# Reading the interface between a minibinder and a polyketide cyclase

The starting design is a helical minibinder of 80 residues, set against a polyketide cyclase from Rugosimonospora africana. All structures and outcomes here come from computation, with nothing measured in an experiment.

Target: MMARFSNDLLIQRPVDAVFAYLSDLENLPRWNYAIRQTRRIGTGPIGVGTVYRQVRTLPHPMEESLEITEFAPNRRLVIHGGLGVFDGSLTYLLEPTNDATRLINEIELTGRGARGALAGIAKHSVKQAVAQNLEVLRNLLER

Starting design: EFTEEERAEMIKAFRKLSKKERKQILYFLFYGIIAANPYGKDPFNPSIFDNPDFWELVLIFIKIYLEDEEDARRRRRRRR

Structure prediction before any mutation:
Amino acid sequence: MMARFSNDLLIQRPVDAVFAYLSDLENLPRWNYAIRQTRRIGTGPIGVGTVYRQVRTLPHPMEESLEITEFAPNRRLVIHGGLGVFDGSLTYLLEPTNDATRLINEIELTGRGARGALAGIAKHSVKQAVAQNLEVLRNLLER
Amino acid sequence: EFTEEERAEMIKAFRKLSKKERKQILYFLFYGIIAANPYGKDPFNPSIFDNPDFWELVLIFIKIYLEDEEDARRRRRRRR
């Protein structure tokens, strides 16, 4: 069983500036208040297969790994990672609009067994949290 | 919003979880509350009060969690 939801917003910055900041996942603690640290594992250009080690405090303290599974500069970024009892797939879609960027964040949460039936509860919590984090991201980028 | 059928399935699933997993689900519920109003006041009408079906599930899950704590305590006392 899975829960799928999205948040979107308009950021008054060019798409290349938005993507460059967003695709460096070490920036996450600067705009996602649930995350204390994200560190890249390994070296080389950022792209498909890049892995990060992450320490989060919400929903509860945990360490997790993130992996970039799709990387299309200025258009699309897909990240896979855990979220406690659920597995998560985060897709960022970027659409240029004149001097601005429409950012769409699509999230899919899945769980094995009984956990899957509870993904709808996580959807409500995560959608609200992500909406707030995206507002912080926008404010940070528009400064 | 959840249908009655979805809500019943969620309660059933929660009862099947381990105690650790139930605690993690409760943390998800509180995460949603915090995210809706992280500073306690939202001048735009905080969403913490926007979903009564959500709050009903929160109370039901807390009740189930506390019942299991009491049952576990009773089992420990019997072994003594």

The binder's second helix lies along the target's helical stretch from Ala114 to Gln132, also reaching Leu58, Pro59, His60 and Phe86. Its first and third helices close around the target's Leu118 and Ile121. Each round alters the working design, the best binder so far, and is compared with it.

## Round 1

Due to glutamate 21 to aspartate and phenylalanine 28 to methionine, the predicted interaction is reinforced. Asp21 keeps the salt bridge to the target's Arg115 and adds contact with Val85. Met28 retains the target's Leu83, Phe86 and Val126 but gives up Pro59, Ala122 and a backbone hydrogen bond to Ser125. A flexible chain may fit better than a ring, though either substitution could be responsible. Both are kept.

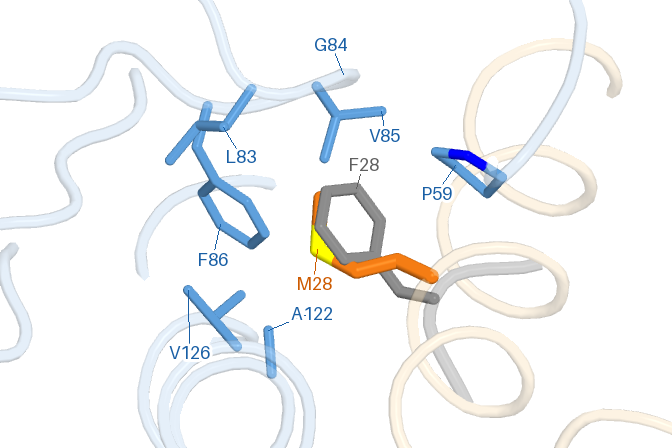
Phenylalanine 28 to methionine near the target's Leu83, Phe86 and Val126, with the old side chain gray, the new one orange and target residues blue. Dashes in these pictures mark polar contacts in a single prediction; the text counts only contacts that most of the models share.

## Round 2

If we introduce glycine 32 to alanine, the prediction is looser binding. Alanine rests against the target's Gln128, which glycine only grazes, but the binder's Ala36 loses that residue and its Gln24 loses a hydrogen bond to the target's His60. Contacts gained elsewhere apparently fail to compensate. Glycine stays.

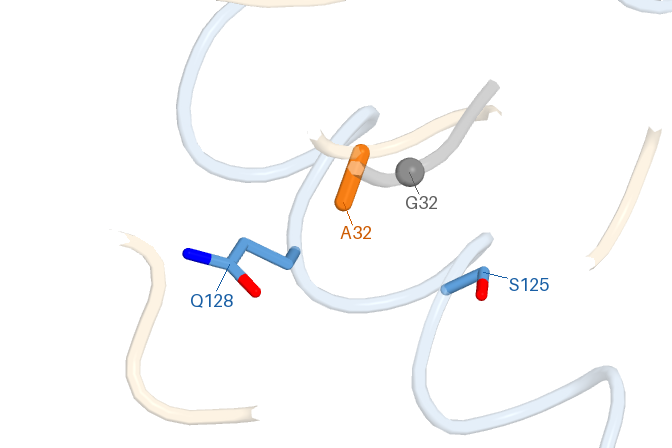
Glycine 32 to alanine beside the target's Ser125 and Gln128.

## Round 3

Modelling glycine 32 to alanine with phenylalanine 54 to tyrosine suggests better binding. Ala32 now meets the target's Ser125 as well as Gln128, while Tyr54, on the third helix, adds His124 to its contact with Ile121. Since alanine alone fares worse, the gain presumably needs the tyrosine, by itself or in partnership. Both are carried forward.

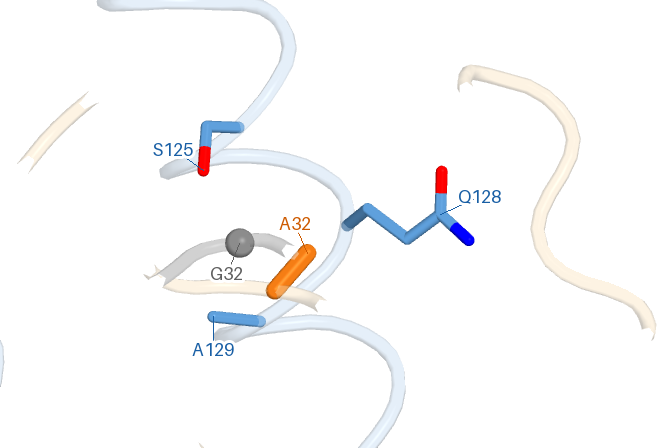
Glycine 32 to alanine with the target's Ser125, Gln128 and Ala129.

## Round 4

The changes are leucine 29 to methionine and tyrosine 31 to valine, and the predicted hold is far looser. Leu29 ordinarily covers the target's Ile121 and Ala122, while Tyr31 spans Ala34, Leu58, Pro59, Val126 and Ala129. The variant has no reliable placement, so its contacts cannot be read. Valine is plausibly too short to replace the ring, but methionine may share the blame. Neither is kept.

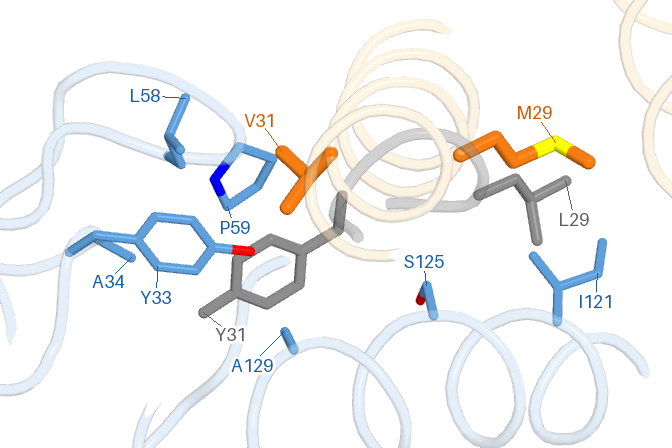
Tyrosine 31 to valine and leucine 29 to methionine amid the target's Leu58, Pro59, Ile121 and Ala129.

## Round 5

Under proline 38 to alanine, predicted affinity moves upward. Both side chains touch the target's Tyr33, but the binder's neighbouring Tyr39 now reaches the target's Gln132 and Asn133. Removing proline's backbone constraint may let this end of the second helix settle. Alanine joins the working design.

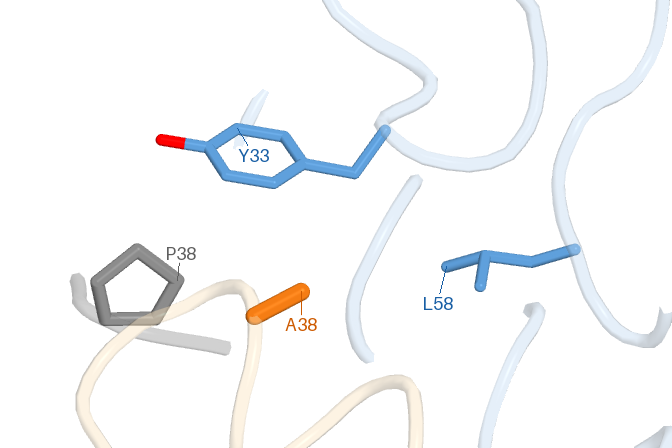
Proline 38 to alanine near the target's Tyr33 and Leu58, with the old binder laid onto the new pose.

## Round 6

In silico, isoleucine 25 to valine should lower affinity. Isoleucine touches the target's Val85, Phe86 and Leu118, whereas valine, one carbon smaller, reaches only Leu118. This hydrophobic patch seems to need the full side chain, and isoleucine stays.

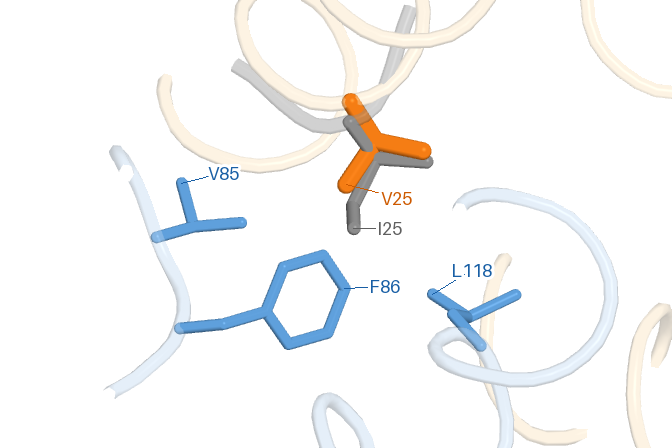
Isoleucine 25 to valine beside the target's Val85, Phe86 and Leu118.

## Round 7

Due to alanine 36 to valine, the modelled interaction is undermined. Ala36 makes a backbone hydrogen bond with the target's Gln132, but valine has no lasting contact, and the binder's Tyr39 loses the target's Asn133. Branching close to the backbone may disturb the helix here. Alanine remains.

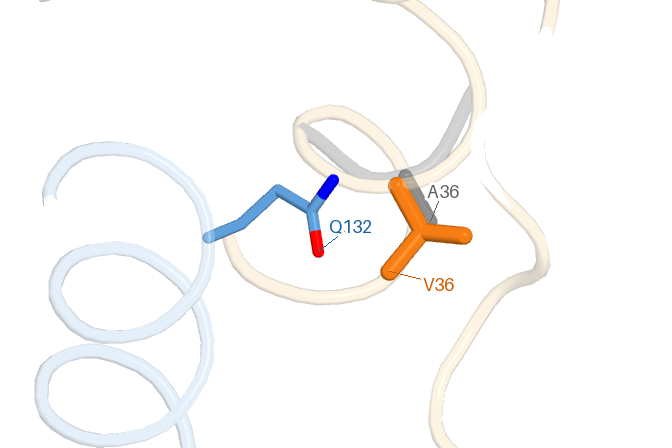
Alanine 36 to valine beside the target's Gln132.

## Round 8

If we introduce tyrosine 31 to phenylalanine and alanine 32 to glycine, we expect looser binding. Phe31 loses the target's Pro59, Gly32 keeps a backbone hydrogen bond to Ser125 but no longer nestles against it, and the binder's Leu29 leaves the target's Ala122. These small losses could stem from either substitution, and both are dropped.

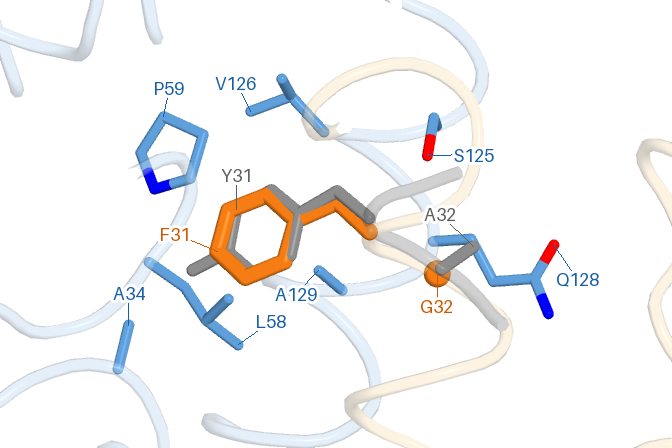
Tyrosine 31 to phenylalanine and alanine 32 to glycine near the target's Pro59, Ser125 and Ala129.

## Round 9

Modelling aspartate 21 to glutamate with isoleucine 48 to valine suggests essentially unchanged binding. Glutamate loses the target's Val85 but preserves the bridge to Arg115, and Val48, in a loop, keeps the target's His124 and Gln128. Charge seems to matter more than length at 21, hinting that methionine drives the gain in round 1. Neither is adopted.

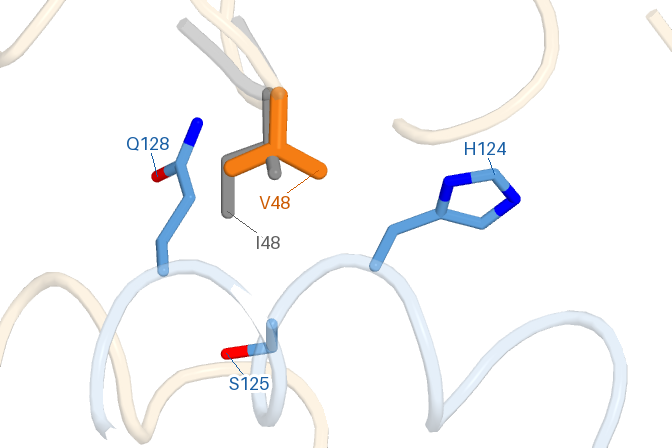
Isoleucine 48 to valine near the target's His124 and Gln128.

## Round 10

The change is alanine 35 to isoleucine, and the predicted hold is tighter. The larger side chain keeps the target's Ala129 and extends to Gln132, which also gains a backbone hydrogen bond with the binder's Ala32. Isoleucine probably fills space that alanine leaves open, and it is kept.

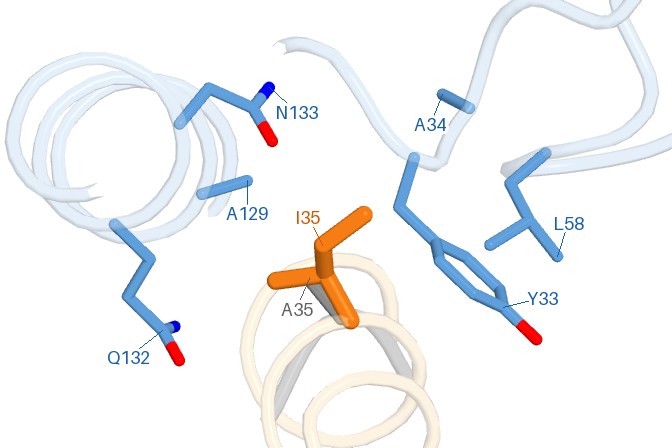
Alanine 35 to isoleucine near the target's Ala129 and Gln132.

## Round 11

Under glutamine 24 to phenylalanine and isoleucine 25 to threonine, predicted affinity moves sharply downward. Phe24 retains the target's His60 and Val85 and adds Gly84. The small, polar Thr25 loses the target's Val85 and Phe86 and only brushes Leu118. Round 6 makes threonine the likelier cause, although it is not isolated here. Both are discarded.

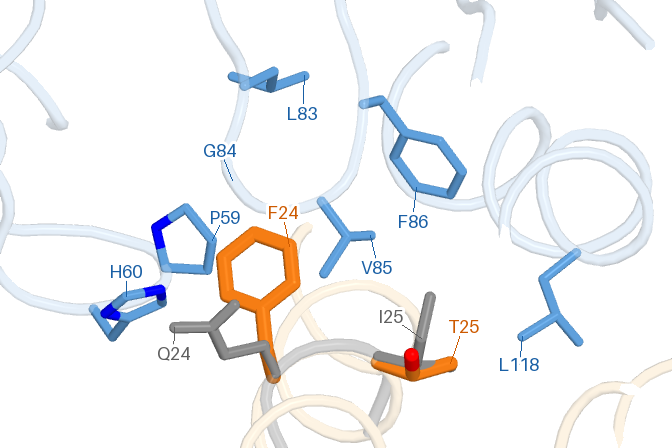
Glutamine 24 to phenylalanine and isoleucine 25 to threonine near the target's His60, Val85, Phe86 and Leu118.

## Round 12

In silico, leucine 29 to histidine with alanine 32 to methionine should greatly lower affinity. No dependable bound arrangement emerges. Histidine may be too polar for the target's Ile121 and Ala122, or methionine too large for the close approach to Ser125 and Gln128. Neither is retained.

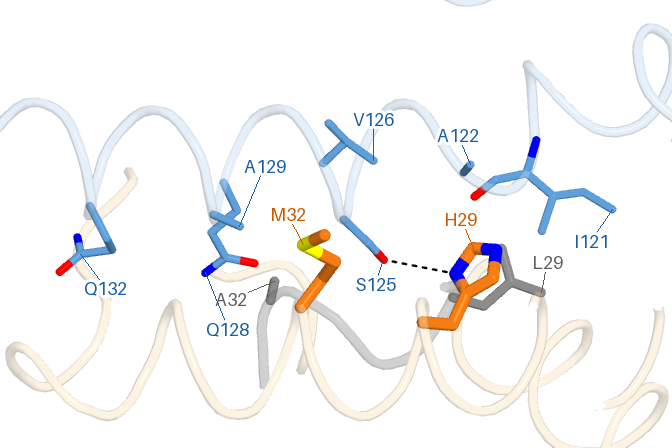
Alanine 32 to methionine and leucine 29 to histidine along the target's Ile121, Ala122, Ser125 and Gln128.

## Round 13

Due to tyrosine 39 to arginine and proline 46 to leucine, the predicted interaction is reinforced. Arg39 still lies against the target's Tyr33, Gln132 and Val136, trading hydrogen bonds to Asn133 and the backbone of Trp31 and Tyr33 for one to Gln132. Leu46 makes only glancing contact, but the binder's adjacent Ser47 gains a backbone hydrogen bond with the target's Gln128, perhaps because the loop is freer. The credit cannot be divided, and both go forward.

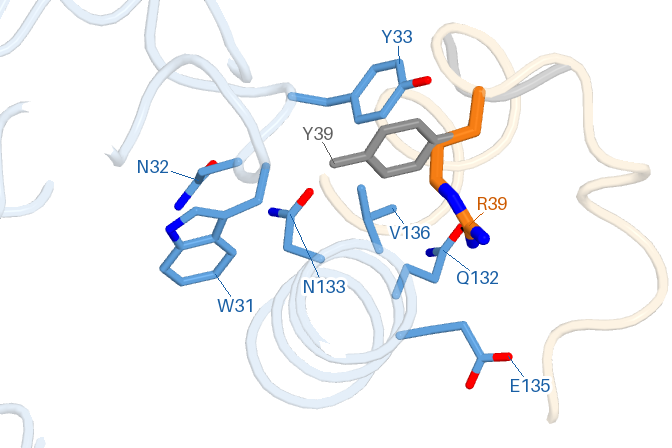
Tyrosine 39 to arginine near the target's Tyr33, Gln132, Asn133 and Val136.

## Round 14

If we introduce isoleucine 25 to histidine and tyrosine 27 to aspartate, the prediction is much looser binding. His25 loses the target's Val85 and Phe86, and Asp27 keeps Pro59 but loses His60. Every replacement at 25 gives up that same hydrophobic pair, which casts suspicion on the histidine. Both are set aside.

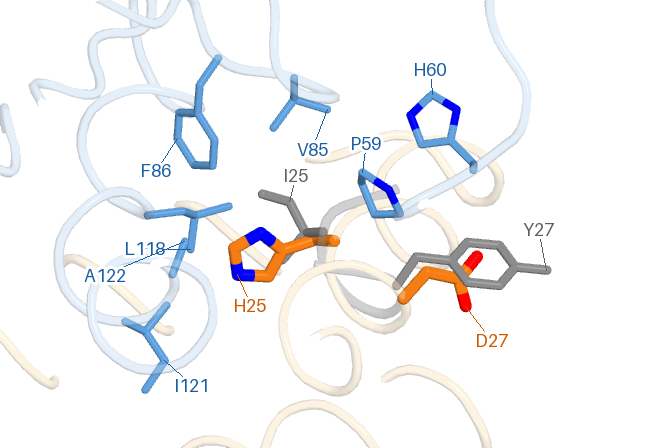
Isoleucine 25 to histidine and tyrosine 27 to aspartate near the target's Pro59, His60, Val85 and Phe86.

## Round 15

Modelling tyrosine 31 to phenylalanine suggests essentially unchanged binding. The ring keeps its nonpolar contacts and forfeits only a hydrogen bond to the target's Arg56. The hydroxyl thus looks dispensable, which points toward the glycine in round 8, though the surrounding design has since changed. Tyrosine stays.

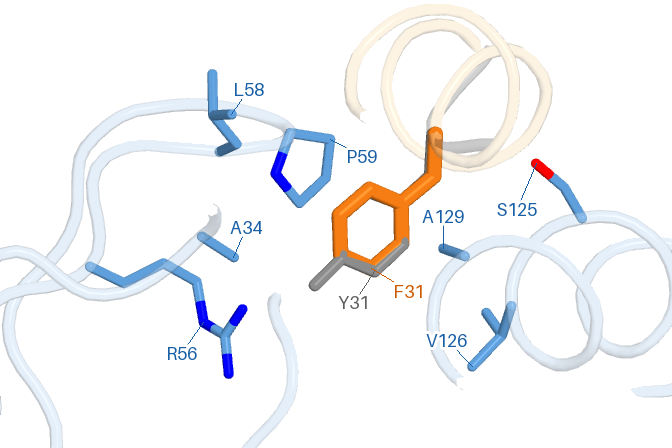
Tyrosine 31 to phenylalanine near the target's Arg56, Leu58 and Pro59.

## Round 16

The changes are methionine 10 to phenylalanine and tyrosine 27 to aspartate, and the predicted hold is neither tighter nor looser. On the first helix, Phe10 covers the target's Leu118, Gly120 and Ile121 as methionine does. Asp27 keeps the target's Pro59 and His60 and hydrogen bonds to the latter, further implicating histidine in round 14. Neither is adopted.

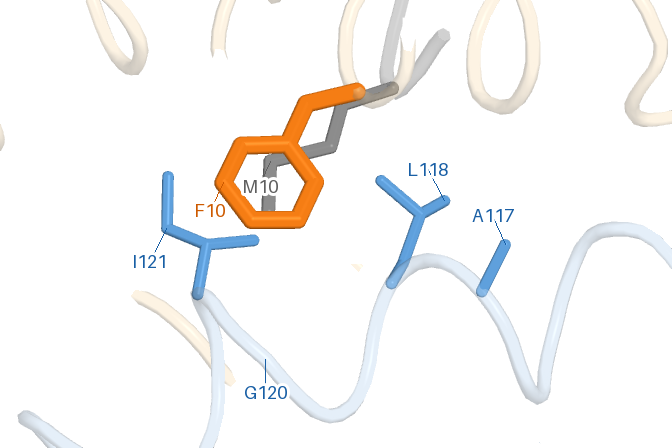
Methionine 10 to phenylalanine beside the target's Leu118, Gly120 and Ile121.

## Round 17

Under glutamate 1 to methionine and tyrosine 31 to phenylalanine, predicted affinity scarcely moves. The binder's Met1 picks up the target's His124, while Phe31 again loses only the bond to Arg56. A contact from a presumably mobile chain end seems worth little, and the working design stands.

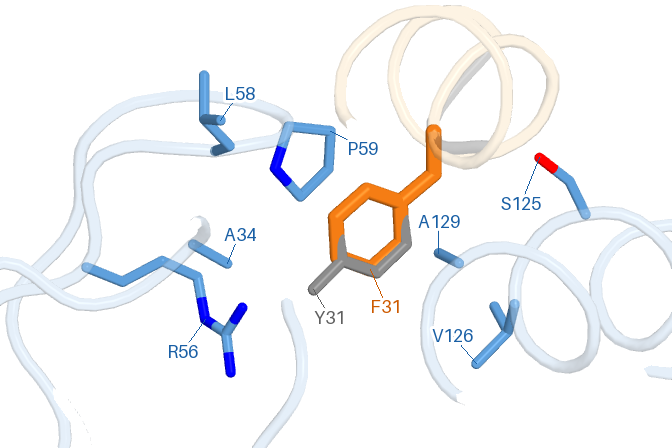
Tyrosine 31 to phenylalanine among the target's Ala34, Arg56 and Val126.

## Round 18

In silico, methionine 10 to phenylalanine with tyrosine 31 to phenylalanine should not appreciably alter affinity. Each ring preserves its predecessor's nonpolar contacts, and the binder's Ala13 gains the target's Leu118 while the bond to Arg56 goes. The same surfaces appear equally well covered, and neither substitution is kept.

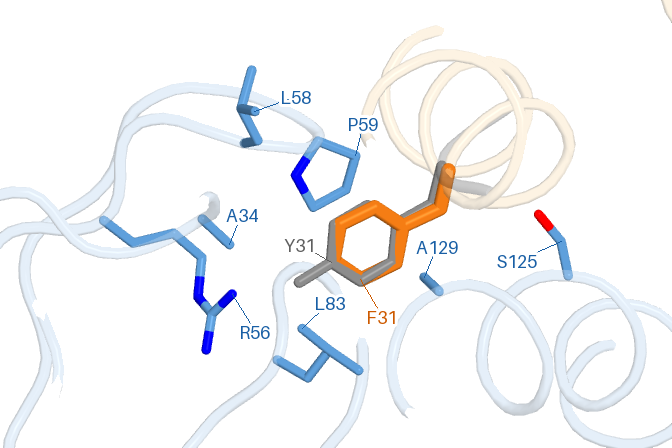
Tyrosine 31 to phenylalanine with the target's Arg56, Leu58 and Ala129.

## Round 19

With glutamate 1 to methionine and tyrosine 27 to aspartate, the modelled interaction is undisturbed. This time the binder's Met1 finds no stable partner. Asp27 again touches the target's Pro59 and hydrogen bonds to His60, which may offset the missing ring. Neither is taken up.

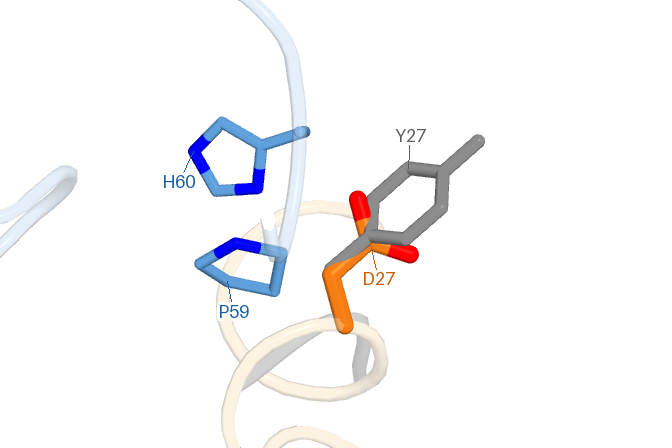
Tyrosine 27 to aspartate beside the target's Pro59 and His60.

## What this target wants from a binder

The best design comes from round 13 and carries Asp21, Met28, Ala32, Ile35, Ala38, Arg39, Leu46 and Tyr54. Its interface is confidently modelled, and its predicted binding is far better than that of the starting design.

Final design: EFTEEERAEMIKAFRKLSKKDRKQILYMLFYAIIIANARGKDPFNLSIFDNPDYWELVLIFIKIYLEDEEDARRRRRRRR

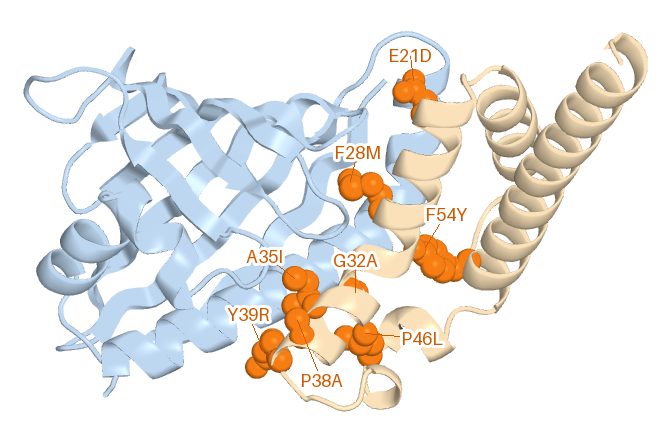
The whole final complex, with the target pale blue, the binder pale orange and side chains that differ from the start as orange spheres.

The predictions favor a hydrophobic face on the binder's second helix: Ile25 against the target's Val85, Phe86 and Leu118, Met28 against Leu83 and Phe86, Leu29 against Ile121 and Ala122, and Ile35 against Ala129 and Gln132. Binder position 31 suits an aromatic ring, with the hydroxyl optional, and position 21 suits either acid opposite the target's Arg115.

They also favor alanine at binder positions 36 and 38, Ala32 together with Tyr54, and Arg39 together with Leu46. Positions 1, 10, 27 and 48 appear tolerant of the alternatives tried.

The predictions argue against smaller or polar residues at 25 and against valine at 36. Replacing Leu29 alongside either a shortened side chain at 31 or an enlarged one at 32 leaves no credible complex, so these three binder positions call for particular caution.